# Minibinder substitutions against a Pyrobaculum PaREP1 domain-containing protein

Target sequence: MFLVLVKSDSRELVKRLGRMVDGLELLEGVFLVWAPRDKVAKAVDAVKRNVIRRWEEEGRGPMFEVAVVELGEAQYKEVRPLAKAVVEKMAEALLEEMERLHEKMRSGDRKVLGWYRDVAARYQRLVDISLALDIEPSIMGRLRDKWKEVSLEAGRLR

Starting binder: NFLDIYFDFFFESLRFFDFFYLDDDFDDFFDDDDDDDDFEEAKERFLARLIRIFRRLLEKRRRQ

Predicted complex (target, then binder):
Amino acid sequence: MFLVLVKSDSRELVKRLGRMVDGLELLEGVFLVWAPRDKVAKAVDAVKRNVIRRWEEEGRGPMFEVAVVELGEAQYKEVRPLAKAVVEKMAEALLEEMERLHEKMRSGDRKVLGWYRDVAARYQRLVDISLALDIEPSIMGRLRDKWKEVSLEAGRLR
Amino acid sequence: NFLDIYFDFFFESLRFFDFFYLDDDFDDFFDDDDDDDDFEEAKERFLARLIRIFRRLLEKRRRQ
């Protein structure tokens, strides 16, 4: 498990690296990462090469510096309260999004199916994080129940 | 209890995947402005995560 610390004036590059390593952003530019070391190293190298290419082609570009710090079990235990706070906030935001989506579906708006797909992906990511970090959101049962309601409405709109 | 919610998620995600990514009848409801390459990447990402989730669930179940 790793902390990936990113210093950049490009928010796009920070988010790109976070997606490439499938990391949880604990603080701005600070990711908790559970991918293998070589995947993390390859992702960092890929972004660095992109930055170098921009500098070579344009004579200017973004600042991009990265530190990768390996966490043992003891270090993860100290970081875990921050990860738990982020996971709980993600779960609460996801439930609110499910509630809004459900209300829009009940109004008969068929143009919400792209939104339904986006929420499904967010729910999948929350479950993936929960299992990887051994962190169960307090409202996981409410998420399950609400998602069943949303999915029933999606089927009715077909 | 602990794992039941997560197994429910896995089976609901299989139904969702079939619904959105494999069922040709629903392609007409997607926004035309979406990039087709982004659709295939989203499909592969969703499936890869789903497989990883299921593998972890089976491992946790076997330890009980």
């Amino acid at each position: 498990m790793f902390l990936v610390l990113v210093k950049s004036d490009s928010r796009e590059l920070v988010k790109r690296l976070g997606r490439m390593v499938d990391g949880l952003e604990l603080l701005e530019g600070v990711f908790l990462v559970w991918a293998p070391r070589d995947k993390v190293a390859k992702a960092v190298d890929a972004v660095k090469r992109n930055v170098i290419r921009r500098w070579e082609e344009e004579g200017r570009g973004p600042m991009f510096e990265v530190a990768v710090v390996e966490l043992g079990e003891a270090q993860y235990k100290e970081v875990r309260p921050l990860a738990k706070a982020v996971v709980e906030k993600m779960a609460e935001a996801l439930l609110e999004e499910m509630e809004r989506l459900h209300e829009k579906m009940r109004s008969g708006d068929r143009k919400v199916l792209g939104w339904y797909r986006d929420v499904a992906a967010r729910y999948q990511r929350l479950v993936d994080i929960s299992l990887a970090l051994d962190i169960e959101p307090s409202i996981m049962g409410r998420l399950r129940d609400k998602w069943k309601e949303v999915s029933l409405e999606a089927g009715r709109l077909r | 209890n602990f794992l039941d919610i997560y197994f429910d998620f896995f089976f609901e995600s299989l139904r969702f995947f079939d619904f959105f990514y494999l069922d040709d009848d629903f392609d007409d409801f997607f926004d035309d402005d979406d990039d087709d390459d982004d659709f295939e990447e989203a499909k592969e990402r969703f499936l890869a995560r789903l497989i990883r989730i299921f593998r972890r669930l089976l491992e946790k179940r076997r330890r009980q």

Every structure and binding outcome described here is a computational prediction, not a measurement.

## F20Q and F46T

F20Q with F46T lowers predicted affinity relative to the starting design, which remains the baseline. Binder F20 lies against target L113 and Y116, whereas glutamine keeps only Y116. Binder F46 covers target A120, A121 and Q124, with a backbone hydrogen bond to Q124, which threonine merely grazes. The pose shifts, plausibly because nonpolar coverage shrinks.

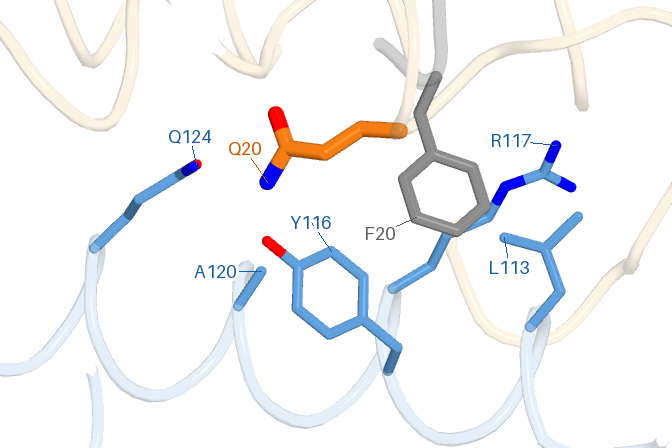
F20Q near target L113 and Y116, with the old side chain gray, the new one orange and target residues blue. Each close-up shows one of several predicted models, with close polar atoms joined by dashes; the discussion ignores those that don't recur across predictions.

## E12W and R52Y

The expectation is that E12W with R52Y weakens binding, so neither is kept. In the baseline, E12 brushes target W147, K148 and S151, and R52 forms salt bridges with target D22 and D128. The mutant has no reliable pose, so the cause is unclear.

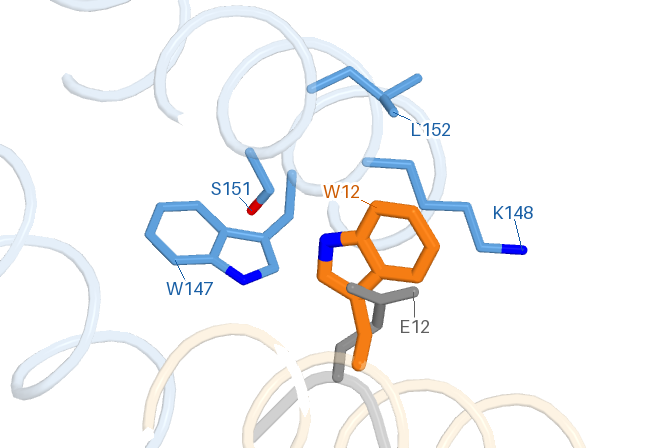
E12W near target W147, K148 and S151.

## F16S, D34W and I53H

Given F16S, D34W and I53H, the mutant is expected to fall far short of the baseline, and cannot be placed with confidence. F16 normally rests on target Y116, R117 and A120, I53 on target Q124, V127, D128 and L131, and loop residue D34 has no stable partner. Making the packing residues polar is a likely cost, though no substitution is isolated.

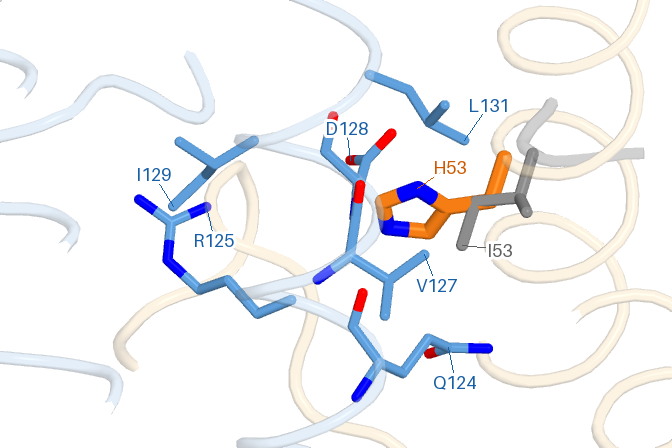
I53H laid onto the baseline pose, near target Q124, V127, D128 and L131.

## S13L and D27R

With S13L and D27R, predicted binding rises sharply, and this mutant becomes the baseline. In helix 1, S13 has no lasting contact, but leucine packs against target Y123 and Q124, probably filling space that serine leaves empty. Binder F9 trades Q124 for target M140 and R144, and F16 gains target W147. Position 27 has no stable partner before or after, so leucine is the likelier contributor.

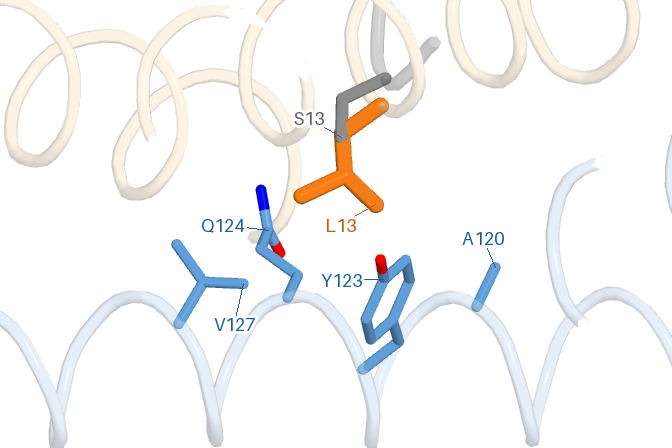
S13L near target Y123 and Q124.

## F2L, E12H and F46M

F2L, E12H and F46M bring a large drop in predicted affinity and are discarded. In the baseline, F2 touches target E136, E12 touches target K148, and F46 covers target A120, A121 and Q124. No dependable pose emerges. Positions 12 and 46 also change in earlier weaker mutants, hinting that the acid or the ring matters.

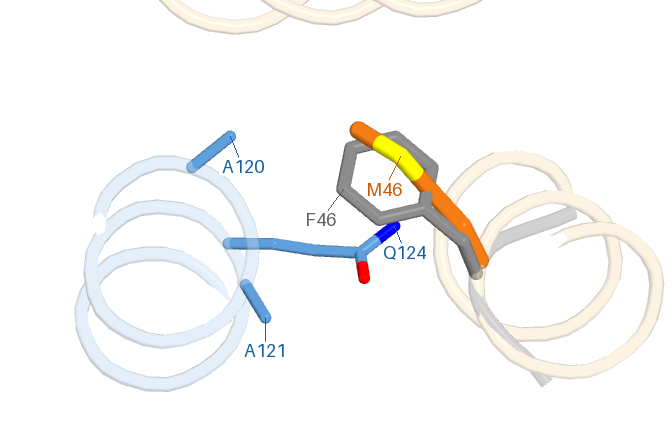
F46M near target A120, A121 and Q124.

## L13I and F19Y

L13I with F19Y is predicted to weaken binding, and the baseline stands. Isoleucine keeps target Y123 but exchanges Q124 for W147. Tyrosine retains F19's contacts with target A154 and R158, swaps G155 for Y116, and hydrogen-bonds to the A154 backbone. Meanwhile, binder F9 loses target M140 and R144, and D8 loses its salt bridge to target K148. These losses may outweigh the new bond.

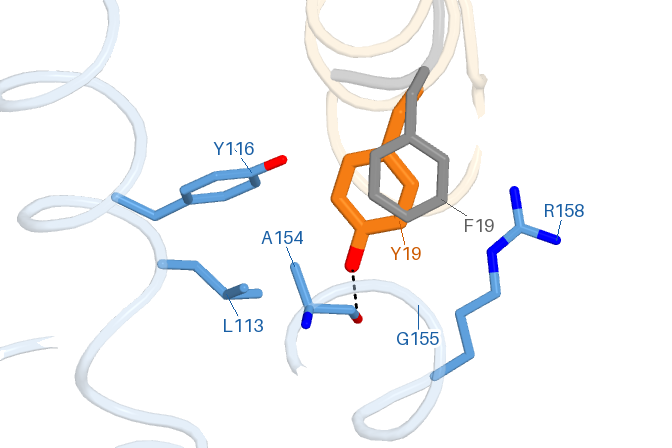
F19Y near target Y116, A154, G155 and R158.

## F2R, R49T and R56Y

Given F2R, R49T and R56Y, the mutant is expected to roughly equal the baseline and is not adopted. R2 adds a salt bridge to the packing on target E136. In helix 3, T49 gives up salt bridges to target D22 and D128 but removes a like charge beside target R125. Y56 loses the bridge to D128 while staying on target L131 and A132. Gains and losses may cancel.

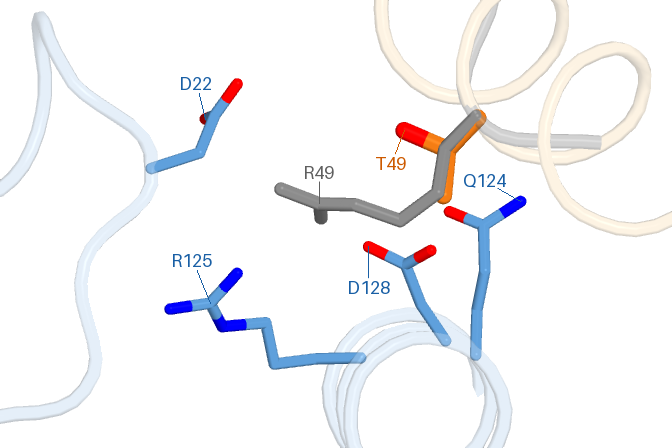
R49T near target D22, Q124, R125 and D128.

## F16L and F30M

With F16L and F30M, modelled binding goes down, and both are dropped. Leucine holds target Y116 and W147 but loses the ring's contacts with R117 and A120. At loop position 30, methionine meets target G114 instead of L113. Together with the F16S mutant, this suggests that position 16 needs a broad ring.

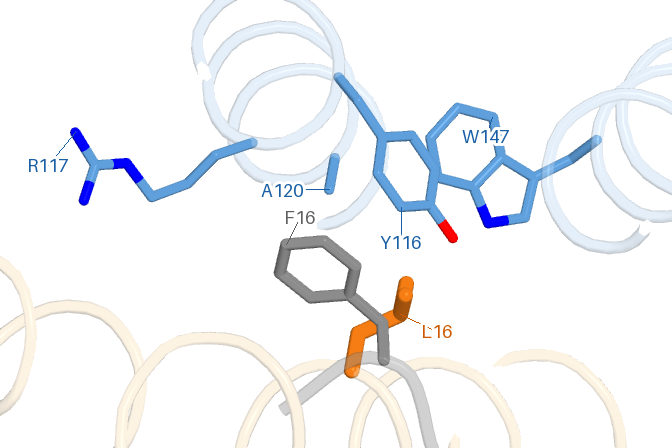
F16L near target Y116, R117, A120 and W147.

## F20I and R52E

F20I with R52E leaves predicted affinity about level, so the baseline stays. Position 20 moves from target R117 to Y116, and binder D34 forms a salt bridge with R117. E52 only skims target D128, losing arginine's bridges to D22 and D128. Tolerance of this charge reversal suggests those bridges are dispensable.

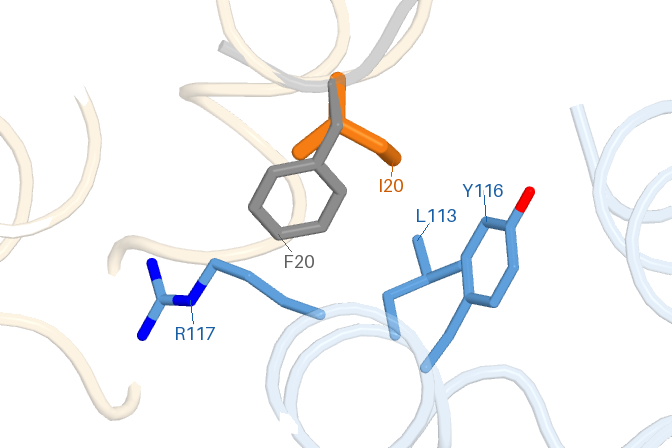
F20I near target L113, Y116 and R117.

## F9I and F29A

F9I with F29A is predicted to strengthen binding, giving a new baseline. Isoleucine keeps target Y123, M140 and R144 but releases V127, which binder Y6 picks up. Binder I53 regains target L131, while A29 loses the ring's contact with target L113. Smaller side chains may let neighbors settle closer, though the credit cannot be divided.

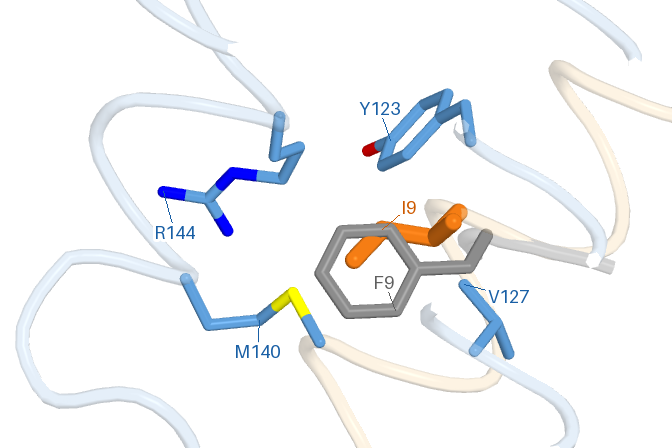
F9I near target Y123, V127, M140 and R144.

## Y6N and F30A

Given Y6N and F30A, the mutant is expected to about match the baseline and is set aside. Y6 spans target V127, S130, L131, E136 and M140 and hydrogen-bonds to S130, while asparagine only grazes this patch. A30 loses target L113. The contacts do not explain why these losses cost so little.

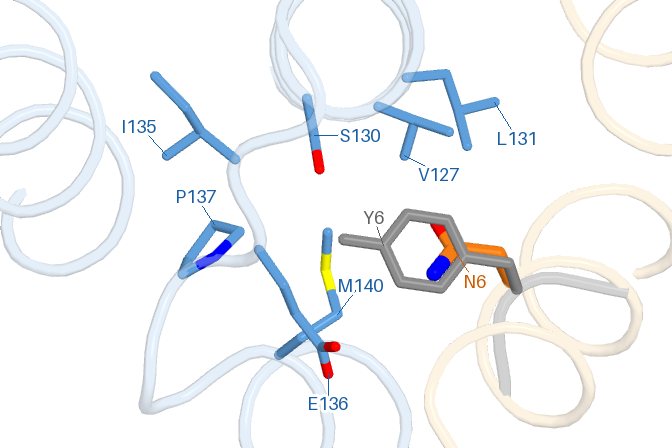
Y6N near target V127, S130, L131 and M140.

## F2M, L50M and K60L

With F2M, L50M and K60L, predicted binding holds roughly steady, and none is kept. M2 preserves the contact with target E136, and M50 packs on target Q124, which leucine hardly reaches. L60 gives up lysine's salt bridge to target D134 and most of its contact with L131, possibly offsetting that gain.

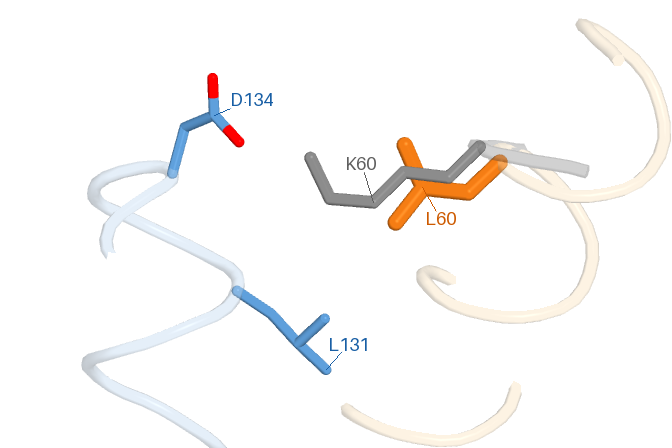
K60L near target L131 and D134.

## I5L, F19Q and D34F

I5L, F19Q and D34F raise predicted affinity and all enter the baseline. L5 extends from target R144 to M140 and G141. Q19 replaces packing on target Y116, A154 and G155 with a hydrogen bond to Y116, while binder F26 gains Y116 and A154. F34 lies on target L113, G114 and R117, where aspartate has no stable contact. Added nonpolar coverage may help, although bulk at 34 is no guarantee, as the D34W mutant shows.

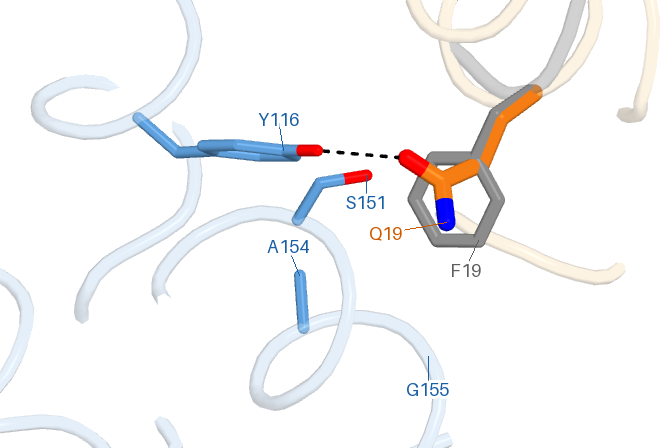
F19Q near target Y116, A154 and G155.

## Y21F and A48E

Y21F with A48E is predicted to leave binding essentially unchanged, so the baseline holds. Either ring at 21 rests on target R117, suggesting the hydroxyl adds little. Position 48 stays out of steady contact.

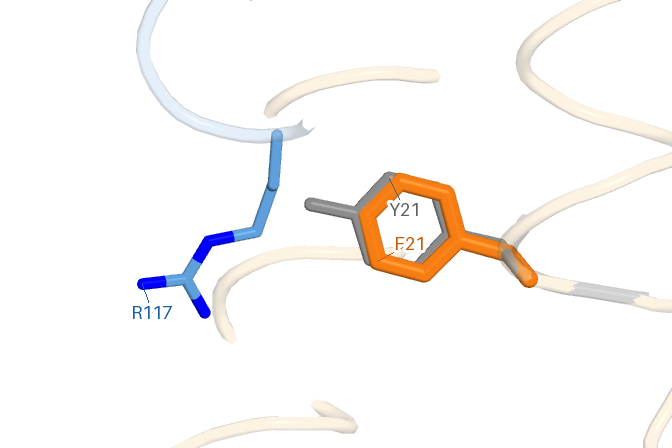
Y21F beside target R117.

## R15E and E44F

Given R15E and E44F, the mutant is expected to bind about as well as the baseline and is not retained. Position 15 loses a faint contact with target S151, and 44 has no partner either way. Binder E12 gains a salt bridge to target R144 as D8 loses its bridge to target K148, perhaps an even trade.

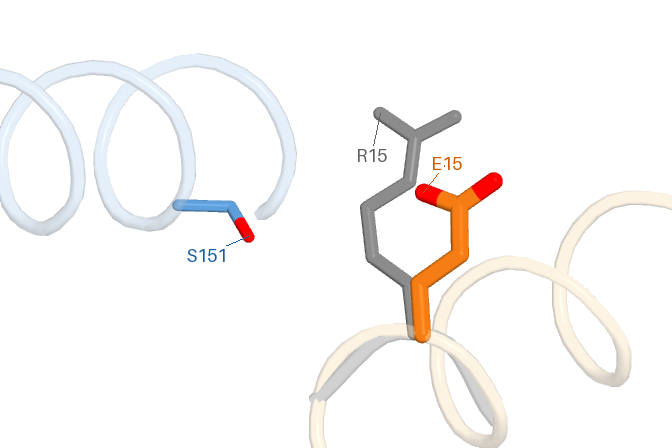
R15E near target S151.

## Y6K and R56T

With Y6K and R56T, modelled binding stays about level, and neither is adopted. Lysine loses target V127 and M140 but keeps L131 and the hydrogen bond to S130, and forms a salt bridge with E136. T56 retains target L131 while losing A132 and the bonds to D128. Both positions again appear tolerant.

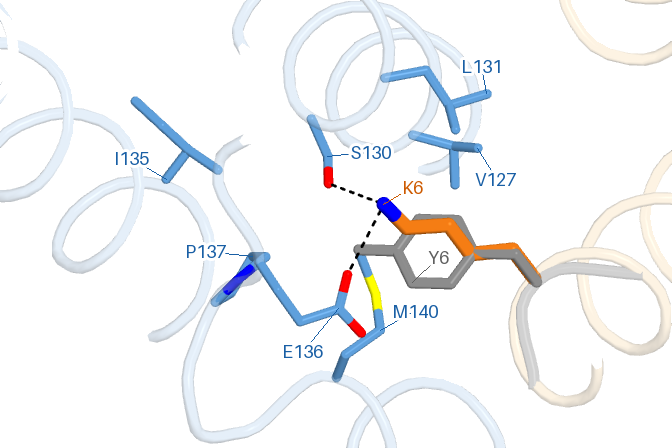
Y6K near target S130, L131 and E136.

## A42S, E44F and L58Q

A42S, E44F and L58Q leave predicted affinity nearly flat, and the baseline is unchanged. These helix 3 positions have no stable target contact beforehand, and afterwards only S42 brushes target R117, which probably explains the indifference.

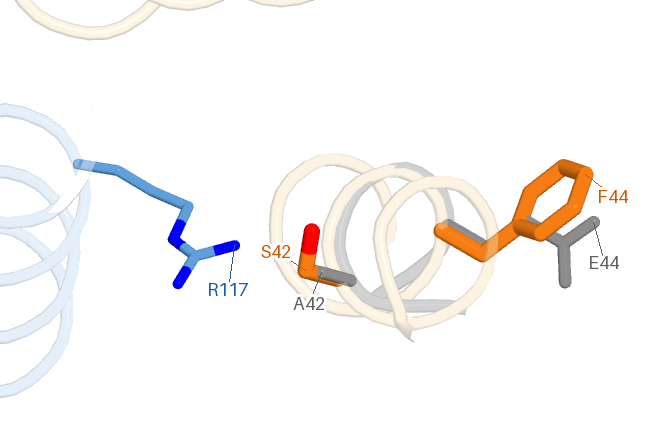
A42S and E44F, shown with target R117.

## Final design

The best design carries I5L, F9I, S13L, F19Q, D27R, F29A and D34F. It has a confidently modelled interface and is predicted to bind far better than the start.

Final sequence: NFLDLYFDIFFELLRFFDQFYLDDDFRDAFDDDFDDDDFEEAKERFLARLIRIFRRLLEKRRRQ

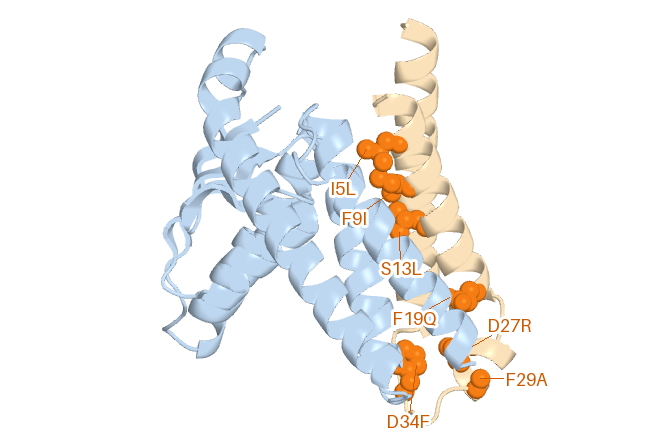
The final complex, with the target pale blue, the binder pale orange and side chains that differ from the start as orange spheres.

## What the target wants

The predictions favor aliphatic side chains along binder helix 1: L5 and I9 against target M140 and R144, and L13 against target Y123 and Q124. They favor aromatic rings at 16, over target Y116, R117, A120 and W147, and at 46, over target A120 and Q124. Nonpolar residues at 20, 26 and 34 cover the region around target L113, I53 sits on target V127 and L131, and Q19 offers a hydrogen bond to target Y116.

Binder positions 6, 49, 52, 56 and 60 tolerate change despite their polar bonds, and substitutions at 15, 42, 44, 48 and 58 bring no predicted gain. The predictions argue against replacing F16 or F46, putting a ring at 12, or making 20 or 53 polar. Since every mutant combines substitutions, these single-position preferences remain inferences.